Side-chain swaps in a nanobody against an archaeal TFIIB-type domain-containing protein

Target sequence: MGLSLPQLSCPECKGTLKYDPKSKSYICLNCGLMFSREELDDIKQRAFKLEEDERAKRHKEYLKWWFSKK

Starting nanobody: EVQLVESGGGLVQAGGSLRLSCAASGFTVSDYNMGWYRQAPGKQRVVVASIFYTGIHAVPDSVKGRFTISRDNAKNTVYLQMNSLKPEDTAVYYCAKRKWSKYGDIHWGQGTQVTVSS

Computed backbone of the complex, before any changes:
């Protein structure tokens, strides 16, 4: 897969990630956590799915509220 | 009523091991990002291990190979295995809960003291 991850943010603290060739890892410049590219991709893809599910849940709760309030 | 109760701290000699536990209630640990943080006297609280809702876990270089975070979903508990302890690891260790979104609030436990003597 040839996906690019420029301007990666740390999934823990949102700090800037910098690739370190010595460790072959992305290292957060703020908190120091280390990740592989594959780990960052997995975290991002699953977070996107969970945010979609959260939006759907909020929409359902809004409709329930709306129909109970007339 | 989110509650995080840390245990397992204490006094240990350099080179020794400790296992910290964080018993959670009021939420399911596998639905959130969980972490262990530490704060040494006069220093800021810093992350030493995180486990993401995906199951992926990470540590900073300073503890790589020595600290391992894990979780037991059946017991709703998060662990920190600390091996090859050094005096510089002396700190209060906190369990933290963070929502999987980047804007969620952090909930802290009360902390457990770890003291590593030479």
């Amino acid at each position: 897969m040839g996906l690019s991850l420029p301007q990666l943010s740390c999934p823990e603290c949102k700090g800037t990630l910098k690739y370190d060739p010595k460790s072959k890892s992305y290292i957060c410049l703020n908190c120091g956590l280390m990740f592989s590219r594959e780990e960052l991709d997995d975290i991002k893809q699953r977070a996107f799915k969970l945010e979609e599910d959260e939006r759907a849940k909020r929409h359902k709760e809004y409709l329930k509220w709306w129909f109970s309030k007339k | 009523e989110v509650q995080l109760v840390e245990s397992g701290g204490g006094l240990v000699q350099a080179g020794g091991s400790l296992r910290l536990s964080c018993a959670a209630s009021g939420f399911t640990v596998s639905d959130y990002n969980m972490g262990w943080y530490r704060q040494a006297p006069g220093k800021q609280r810093v992350v030493v291990a995180s486990i993401f809702y995906t199951g992926i876990h990470a540590v900073p270089d300073s503890v790589k190979g020595r600290f391992t975070i894990s979780r037991d979903n059946a017991k709703n508990t998060v662990y920190l295995q600390m091996n090859s302890l050094k005096p510089e690891d002396t700190a209060v260790y906190y369990c933290a809960k963070r929502k999987w979104s980047k804007y969620g609030d952090i909930h802290w436990g009360q902390g457990t003291q770890v003291t590593v003597s030479s």

The site on the TFIIB-type domain-containing protein spanned a loop from Ser9 to Lys14, a strand around Leu33 to Phe35, and a helical face from Glu39 to Glu54. The nanobody's CDR2 lay across strand and helix, while CDR3 reached both helix and loop. Numbering is sequential along each chain, with no antibody scheme. All structures and binding outcomes here were computed, with no measurements behind them. Each trial was compared with the baseline, the best design so far.

Trial 1 looked at valine 59 to alanine, and the predicted call was little change in binding. In CDR2, Val59 had shared a backbone hydrogen bond with target Met34, whereas alanine only grazed that strand. The contacts did not explain why this cost so little. Valine stayed.

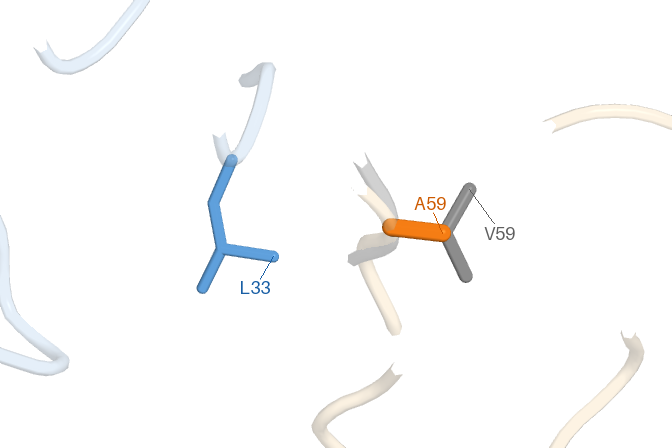
Valine 59 to alanine near target Leu33, with the old side chain gray, the new orange and the target blue. These views use one predicted model apiece and draw its polar contacts as dashes; some don't hold up in repeat predictions, and the text doesn't count them.

In trial 2, arginine 98 to tyrosine was predicted to make the nanobody bind worse. Arg98 in CDR3 had formed a salt bridge with target Glu12, and the variant could not be placed reliably. Losing the charge pair was the likely cause, and arginine stayed.

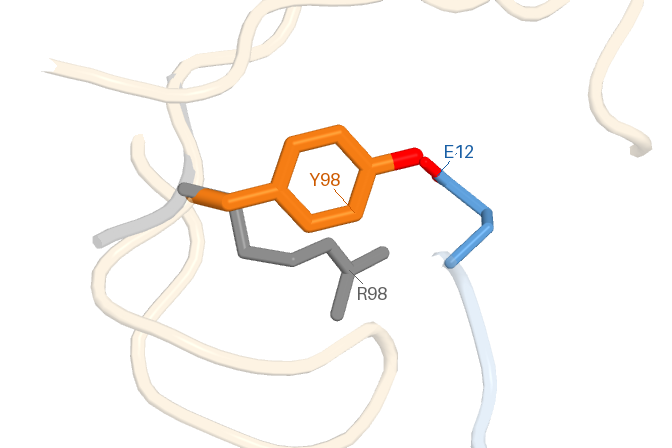
Arginine 98 to tyrosine, overlaid on the baseline pose, with target Glu12.

For trial 3, serine 101 to histidine was computed to be beneficial. Ser101 in CDR3 had no lasting contact, while histidine just reached target Glu54. The nanobody's Trp100 also gained target Ala47, Tyr103 gained target Cys13, and Tyr53 shifted its helix contacts, so the benefit may have been partly indirect. This became the baseline.

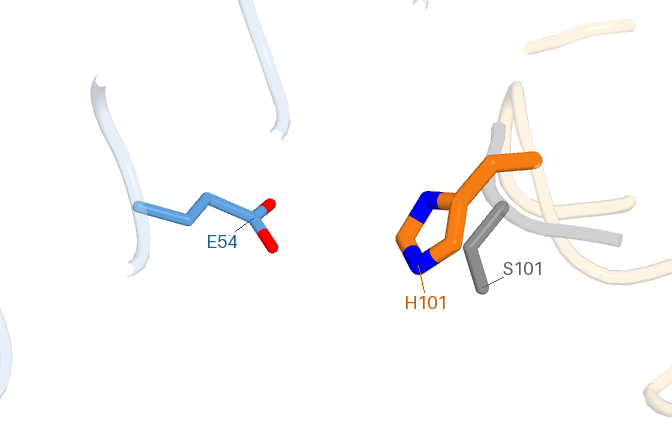
Serine 101 to histidine beside target Glu54.

Trial 4 examined tyrosine 103 to histidine, which reduced predicted binding. Tyr103 in CDR3 had lain along the target loop from Pro11 to Lys14. The variant had no dependable placement, perhaps because a smaller, more polar ring covered that loop poorly. Tyrosine was kept.

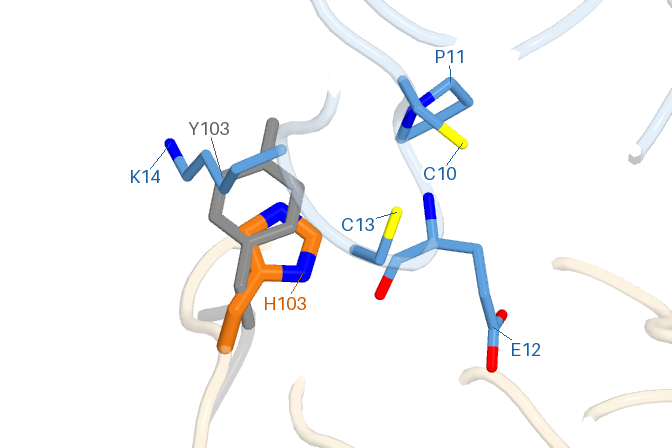
Tyrosine 103 to histidine with target Cys10 through Lys14.

Trial 5, tyrosine 103 to tryptophan, made the modelled binding worse. Tryptophan still met target Pro11, Glu12 and Lys14 but lost Cys13, suggesting that the larger ring fitted the loop less closely. The swap was dropped.

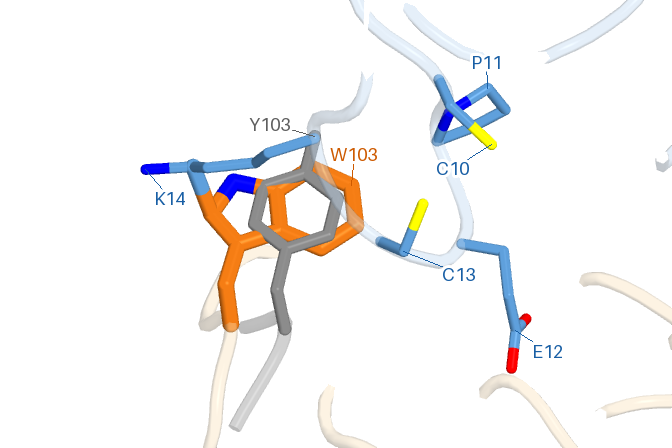
Tyrosine 103 to tryptophan with target Cys10 through Lys14.

As far as predicted binding went, arginine 98 to methionine in trial 6 was severely detrimental. Arginine had paired with target Glu12 and hydrogen-bonded to the backbone of target Pro11. Methionine offers length but neither interaction, which probably explained why no convincing complex emerged. Arginine stayed.

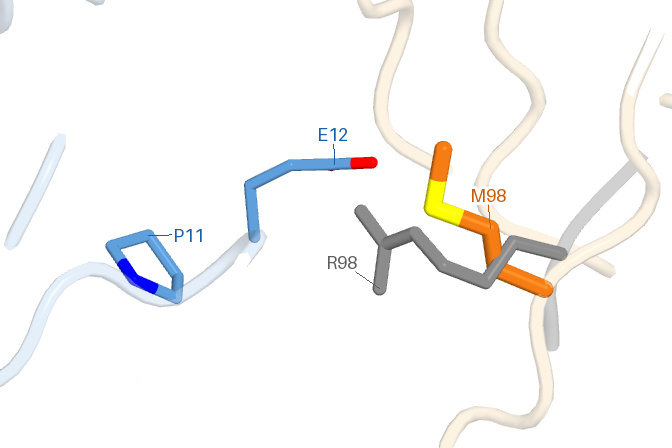
Arginine 98 to methionine near target Pro11 and Glu12.

Trial 7 looked at threonine 54 to isoleucine with tryptophan 100 to alanine, and the predicted call was enhanced binding. In CDR2, Thr54 had touched only target Arg46, while isoleucine also reached Asp42 and Ile43. In CDR3, Ala100 gave up most of tryptophan's helix contact, but the neighbouring His101 settled against target Ala47, Leu50 and Glu51. Either added nonpolar contact or room for histidine could have helped. Both swaps entered the baseline.

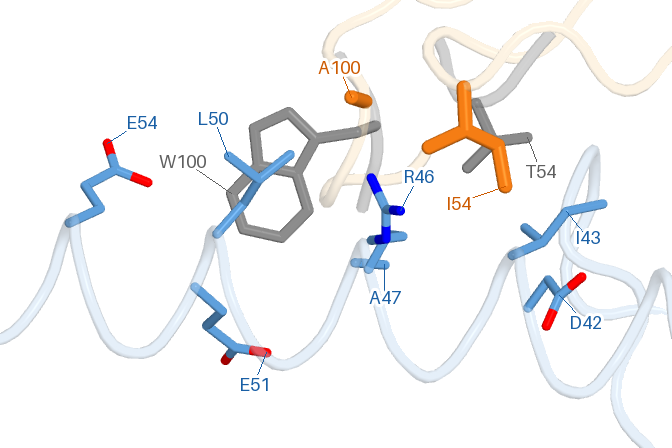
Threonine 54 to isoleucine and tryptophan 100 to alanine, with target residues including Ile43, Arg46 and Leu50.

In trial 8, histidine 57 to isoleucine left the nanobody's predicted binding about the same. Either side chain at this CDR2 position only brushed target Glu39, suggesting a peripheral role, although the nanobody's Ile56 lost target Asp42. Histidine stayed.

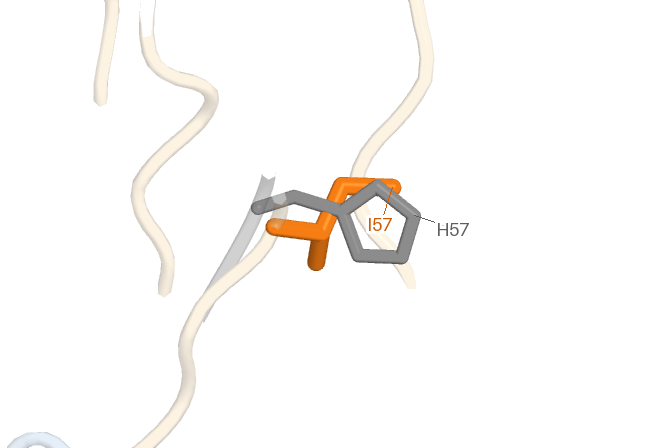
Histidine 57 to isoleucine, with no target residue near enough to draw.

For trial 9, histidine 101 to glycine with tyrosine 103 to aspartate was computed to be detrimental. Glycine lost the hydrogen bond to target Glu54 and most of the helix packing. Aspartate formed a salt bridge with target Lys14 but gave up the rest of the loop. The new charge pair apparently could not repay the combined losses, and neither swap was kept.

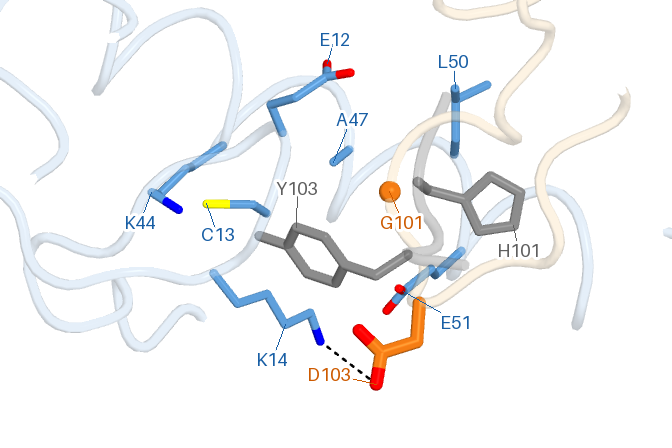
Histidine 101 to glycine and tyrosine 103 to aspartate, with target residues including Lys14, Ala47 and Glu51.

Trial 10 examined phenylalanine 52 to serine with tyrosine 103 to aspartate, which sharply reduced predicted binding. Phe52 in CDR2 had rested against target Pro11, Phe35 and Ile43, where loop, strand and helix meet. Without either ring the variant had no reliable placement, plausibly through lost nonpolar contact, though the swaps' shares could not be separated. Both were dropped.

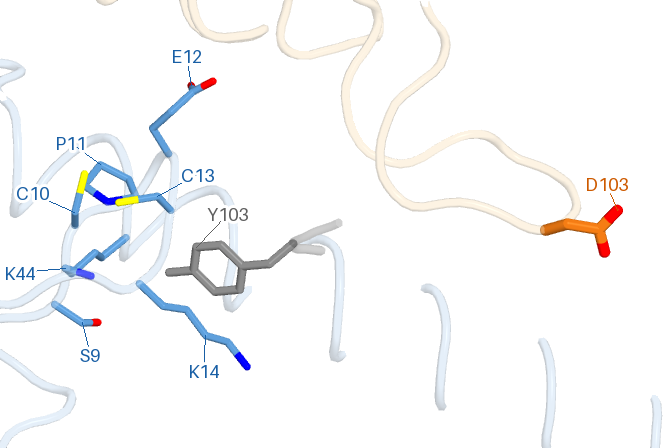
Tyrosine 103 to aspartate, overlaid on the baseline pose, with target Ser9 through Lys14 and Lys44.

Trial 11, arginine 98 to glutamine with tyrosine 103 to leucine, made the modelled binding worse. Glutamine hydrogen-bonded to the backbone of target Glu12 but could not form the salt bridge, and leucine retained only target Pro11 and Lys14. Either loss could have loosened the hold on the loop. The baseline stood.

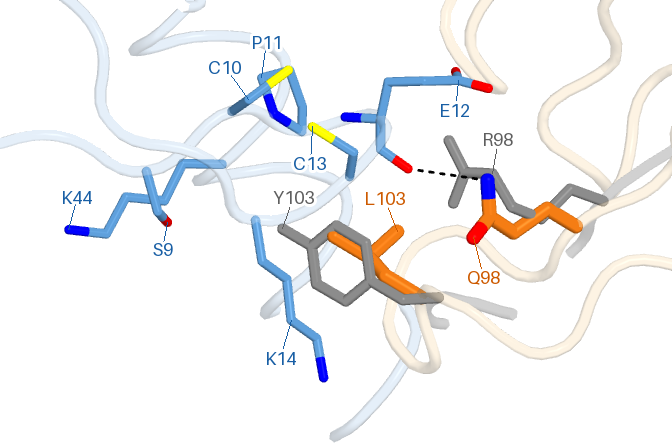
Arginine 98 to glutamine and tyrosine 103 to leucine, with target Ser9 through Lys14 and Lys44.

As for predicted binding, valine 59 to tyrosine in trial 12 was about neutral. The backbone hydrogen bond with target Met34 persisted. Together with the alanine result, this suggested that side-chain size mattered little here. Valine stayed.

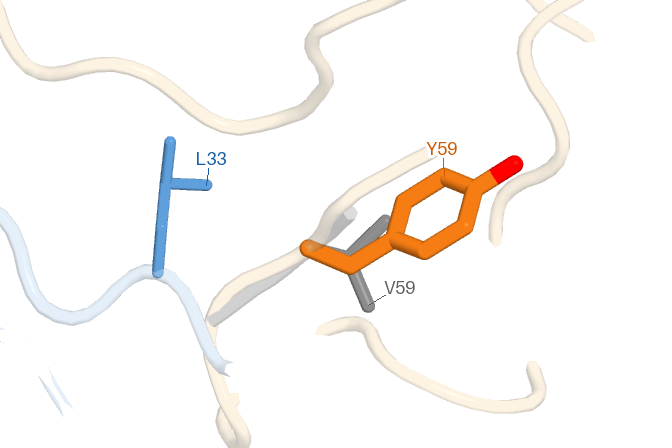
Valine 59 to tyrosine near target Leu33.

Trial 13 looked at serine 50 to lysine, and the predicted call was reduced binding. At this CDR2 position, a hydrogen bond to target Glu12 became a salt bridge. However, the nanobody's Arg98 lost its bond to target Pro11 and its packing against Glu12, while Tyr103 lost target Cys13. The long lysine probably crowded a glutamate that already had partners. Serine stayed.

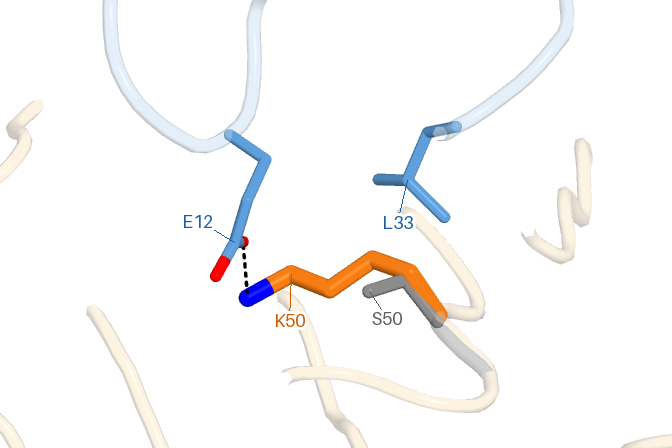
Serine 50 to lysine with target Glu12 and Leu33.

In trial 14, isoleucine 56 to lysine with histidine 101 to tryptophan was predicted to make the nanobody bind far worse. Ile56 in CDR2 had lain against target Glu39, Asp42 and Ile43, with His101 meeting the helix farther along. No trustworthy complex resulted. Lost nonpolar packing at 56 or excess bulk at 101 might have been responsible, and both swaps were discarded.

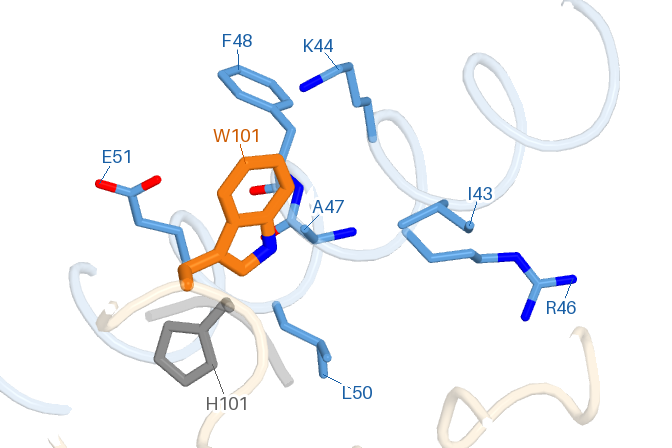
Histidine 101 to tryptophan, overlaid on the baseline pose, with target residues including Ala47, Leu50 and Glu51.

For trial 15, tyrosine 103 to phenylalanine was computed to be about neutral. The ring still covered target Pro11 through Lys14, losing only the hydrogen bond to the backbone of target Cys10. Ring shape therefore seemed to matter more than the hydroxyl. Tyrosine was kept.

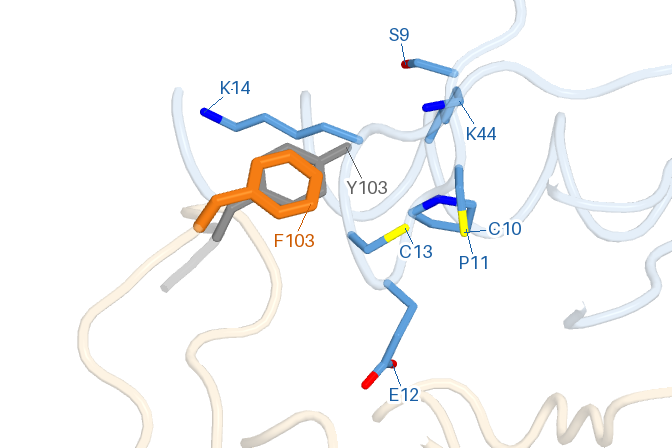
Tyrosine 103 to phenylalanine with target Ser9 through Lys14 and Lys44.

Trial 16 examined valine 59 to tyrosine with alanine 100 to glycine, which reduced predicted binding. Tyr59 kept the backbone bond, but Gly100 lost alanine's light contact with target Ala47 and Leu50, and His101 lost target Glu51. Since the tyrosine swap alone had been neutral, glycine was the likelier cause, perhaps by making CDR3 more flexible. Neither was kept.

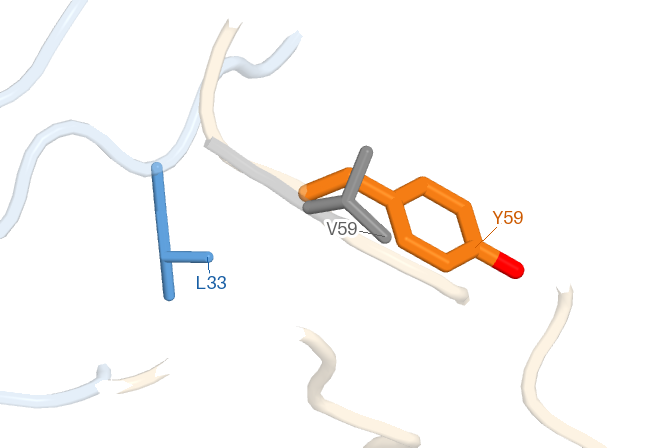
Valine 59 to tyrosine beside target Leu33.

Trial 17, tyrosine 53 to glutamate, made the modelled binding better. Tyr53 in CDR2 had leaned on target Arg46 and Leu50. Glutamate gave up Leu50 but stayed against Arg46 and added a salt bridge to it, which apparently outweighed the lost ring contact. This became the baseline.

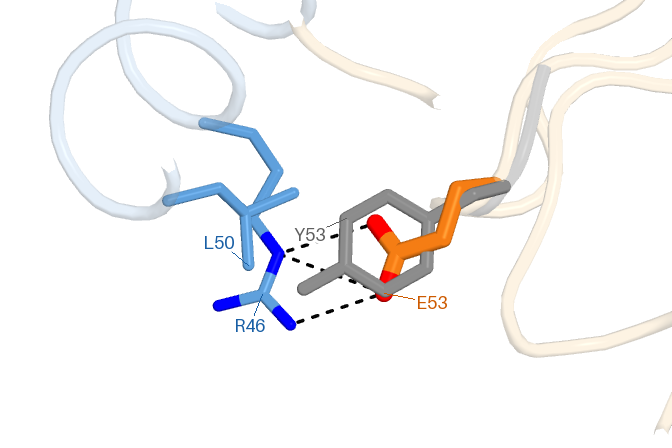
Tyrosine 53 to glutamate with target Arg46 and Leu50.

As far as predicted binding went, phenylalanine 52 to leucine in trial 18 was detrimental. Leucine kept target Ile43 but lost Pro11 and Phe35, and framework Asp61 lost target Met34. Spanning this junction seemed to need the ring's reach as well as its hydrophobicity. Phenylalanine stayed.

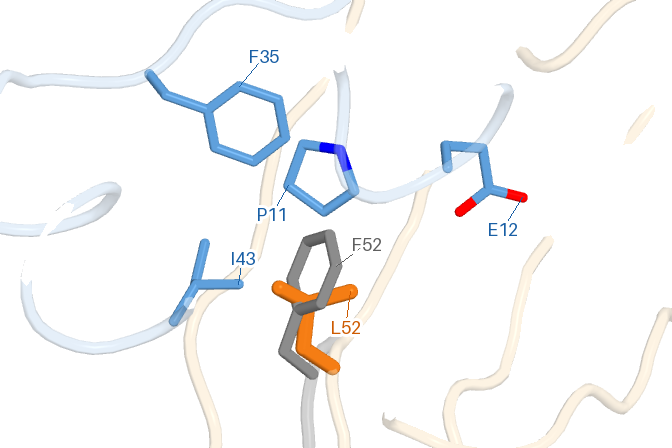
Phenylalanine 52 to leucine with target Pro11, Glu12, Phe35 and Ile43.

Trial 19 looked at isoleucine 54 to glutamate, and the predicted call was greatly reduced binding. Isoleucine had sat against target Asp42, Ile43 and Arg46, and the variant could not be positioned with confidence. Despite the nearby arginine, a carboxylate here probably lost nonpolar contact and was repelled by Asp42. Isoleucine stayed.

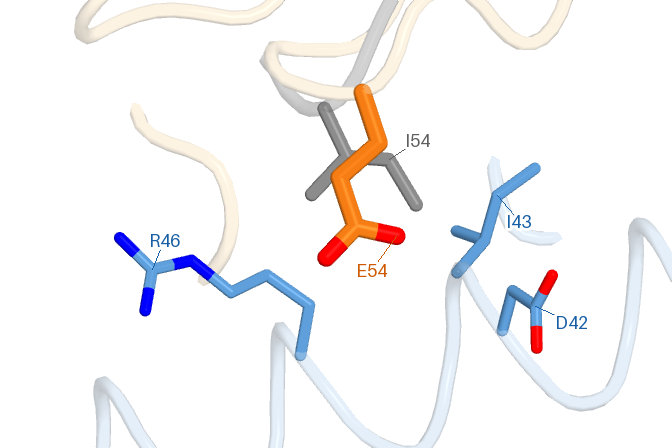
Isoleucine 54 to glutamate, overlaid on the baseline pose, with target Asp42, Ile43 and Arg46.

The best design was that of trial 17, with a confidently modelled interface and far better predicted binding than the start. It carried tyrosine 53 to glutamate, threonine 54 to isoleucine, tryptophan 100 to alanine and serine 101 to histidine.

Final nanobody: EVQLVESGGGLVQAGGSLRLSCAASGFTVSDYNMGWYRQAPGKQRVVVASIFEIGIHAVPDSVKGRFTISRDNAKNTVYLQMNSLKPEDTAVYYCAKRKAHKYGDIHWGQGTQVTVSS

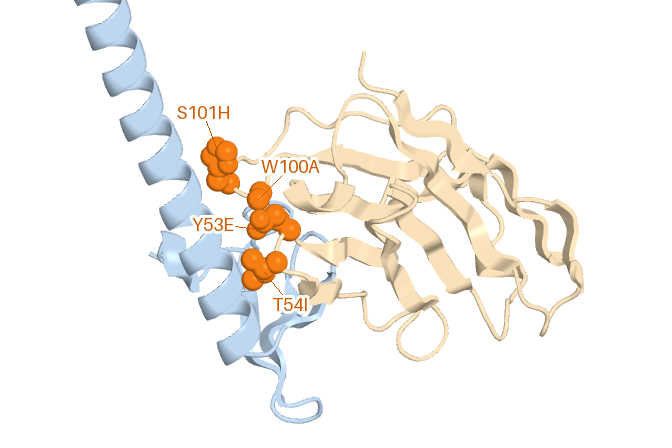
The whole final complex, with the target pale blue, the nanobody pale orange and side chains differing from the start as orange spheres.

At the target loop, the predictions favored nanobody Arg98 paired with target Glu12, which also accepted hydrogen bonds from the nanobody's small Ser50 and framework Tyr37. They favored tyrosine or phenylalanine at binder position 103 to cover that loop, and phenylalanine at 52 to bridge target Pro11, Phe35 and Ile43. Along the helix, they favored glutamate at 53 facing target Arg46, histidine at 101, and the jointly introduced isoleucine at 54 and alanine at 100. Binder positions 57 and 59 tolerated the single swaps tried.

The predictions argued against removing the charge at 98, changing ring size at 103, shrinking 52, lysine at 50, glutamate at 54, lysine at 56 combined with tryptophan at 101, and probably glycine at 100. A new salt bridge did not guarantee a predicted gain, and its worth seemed to depend on the contacts given up to make it.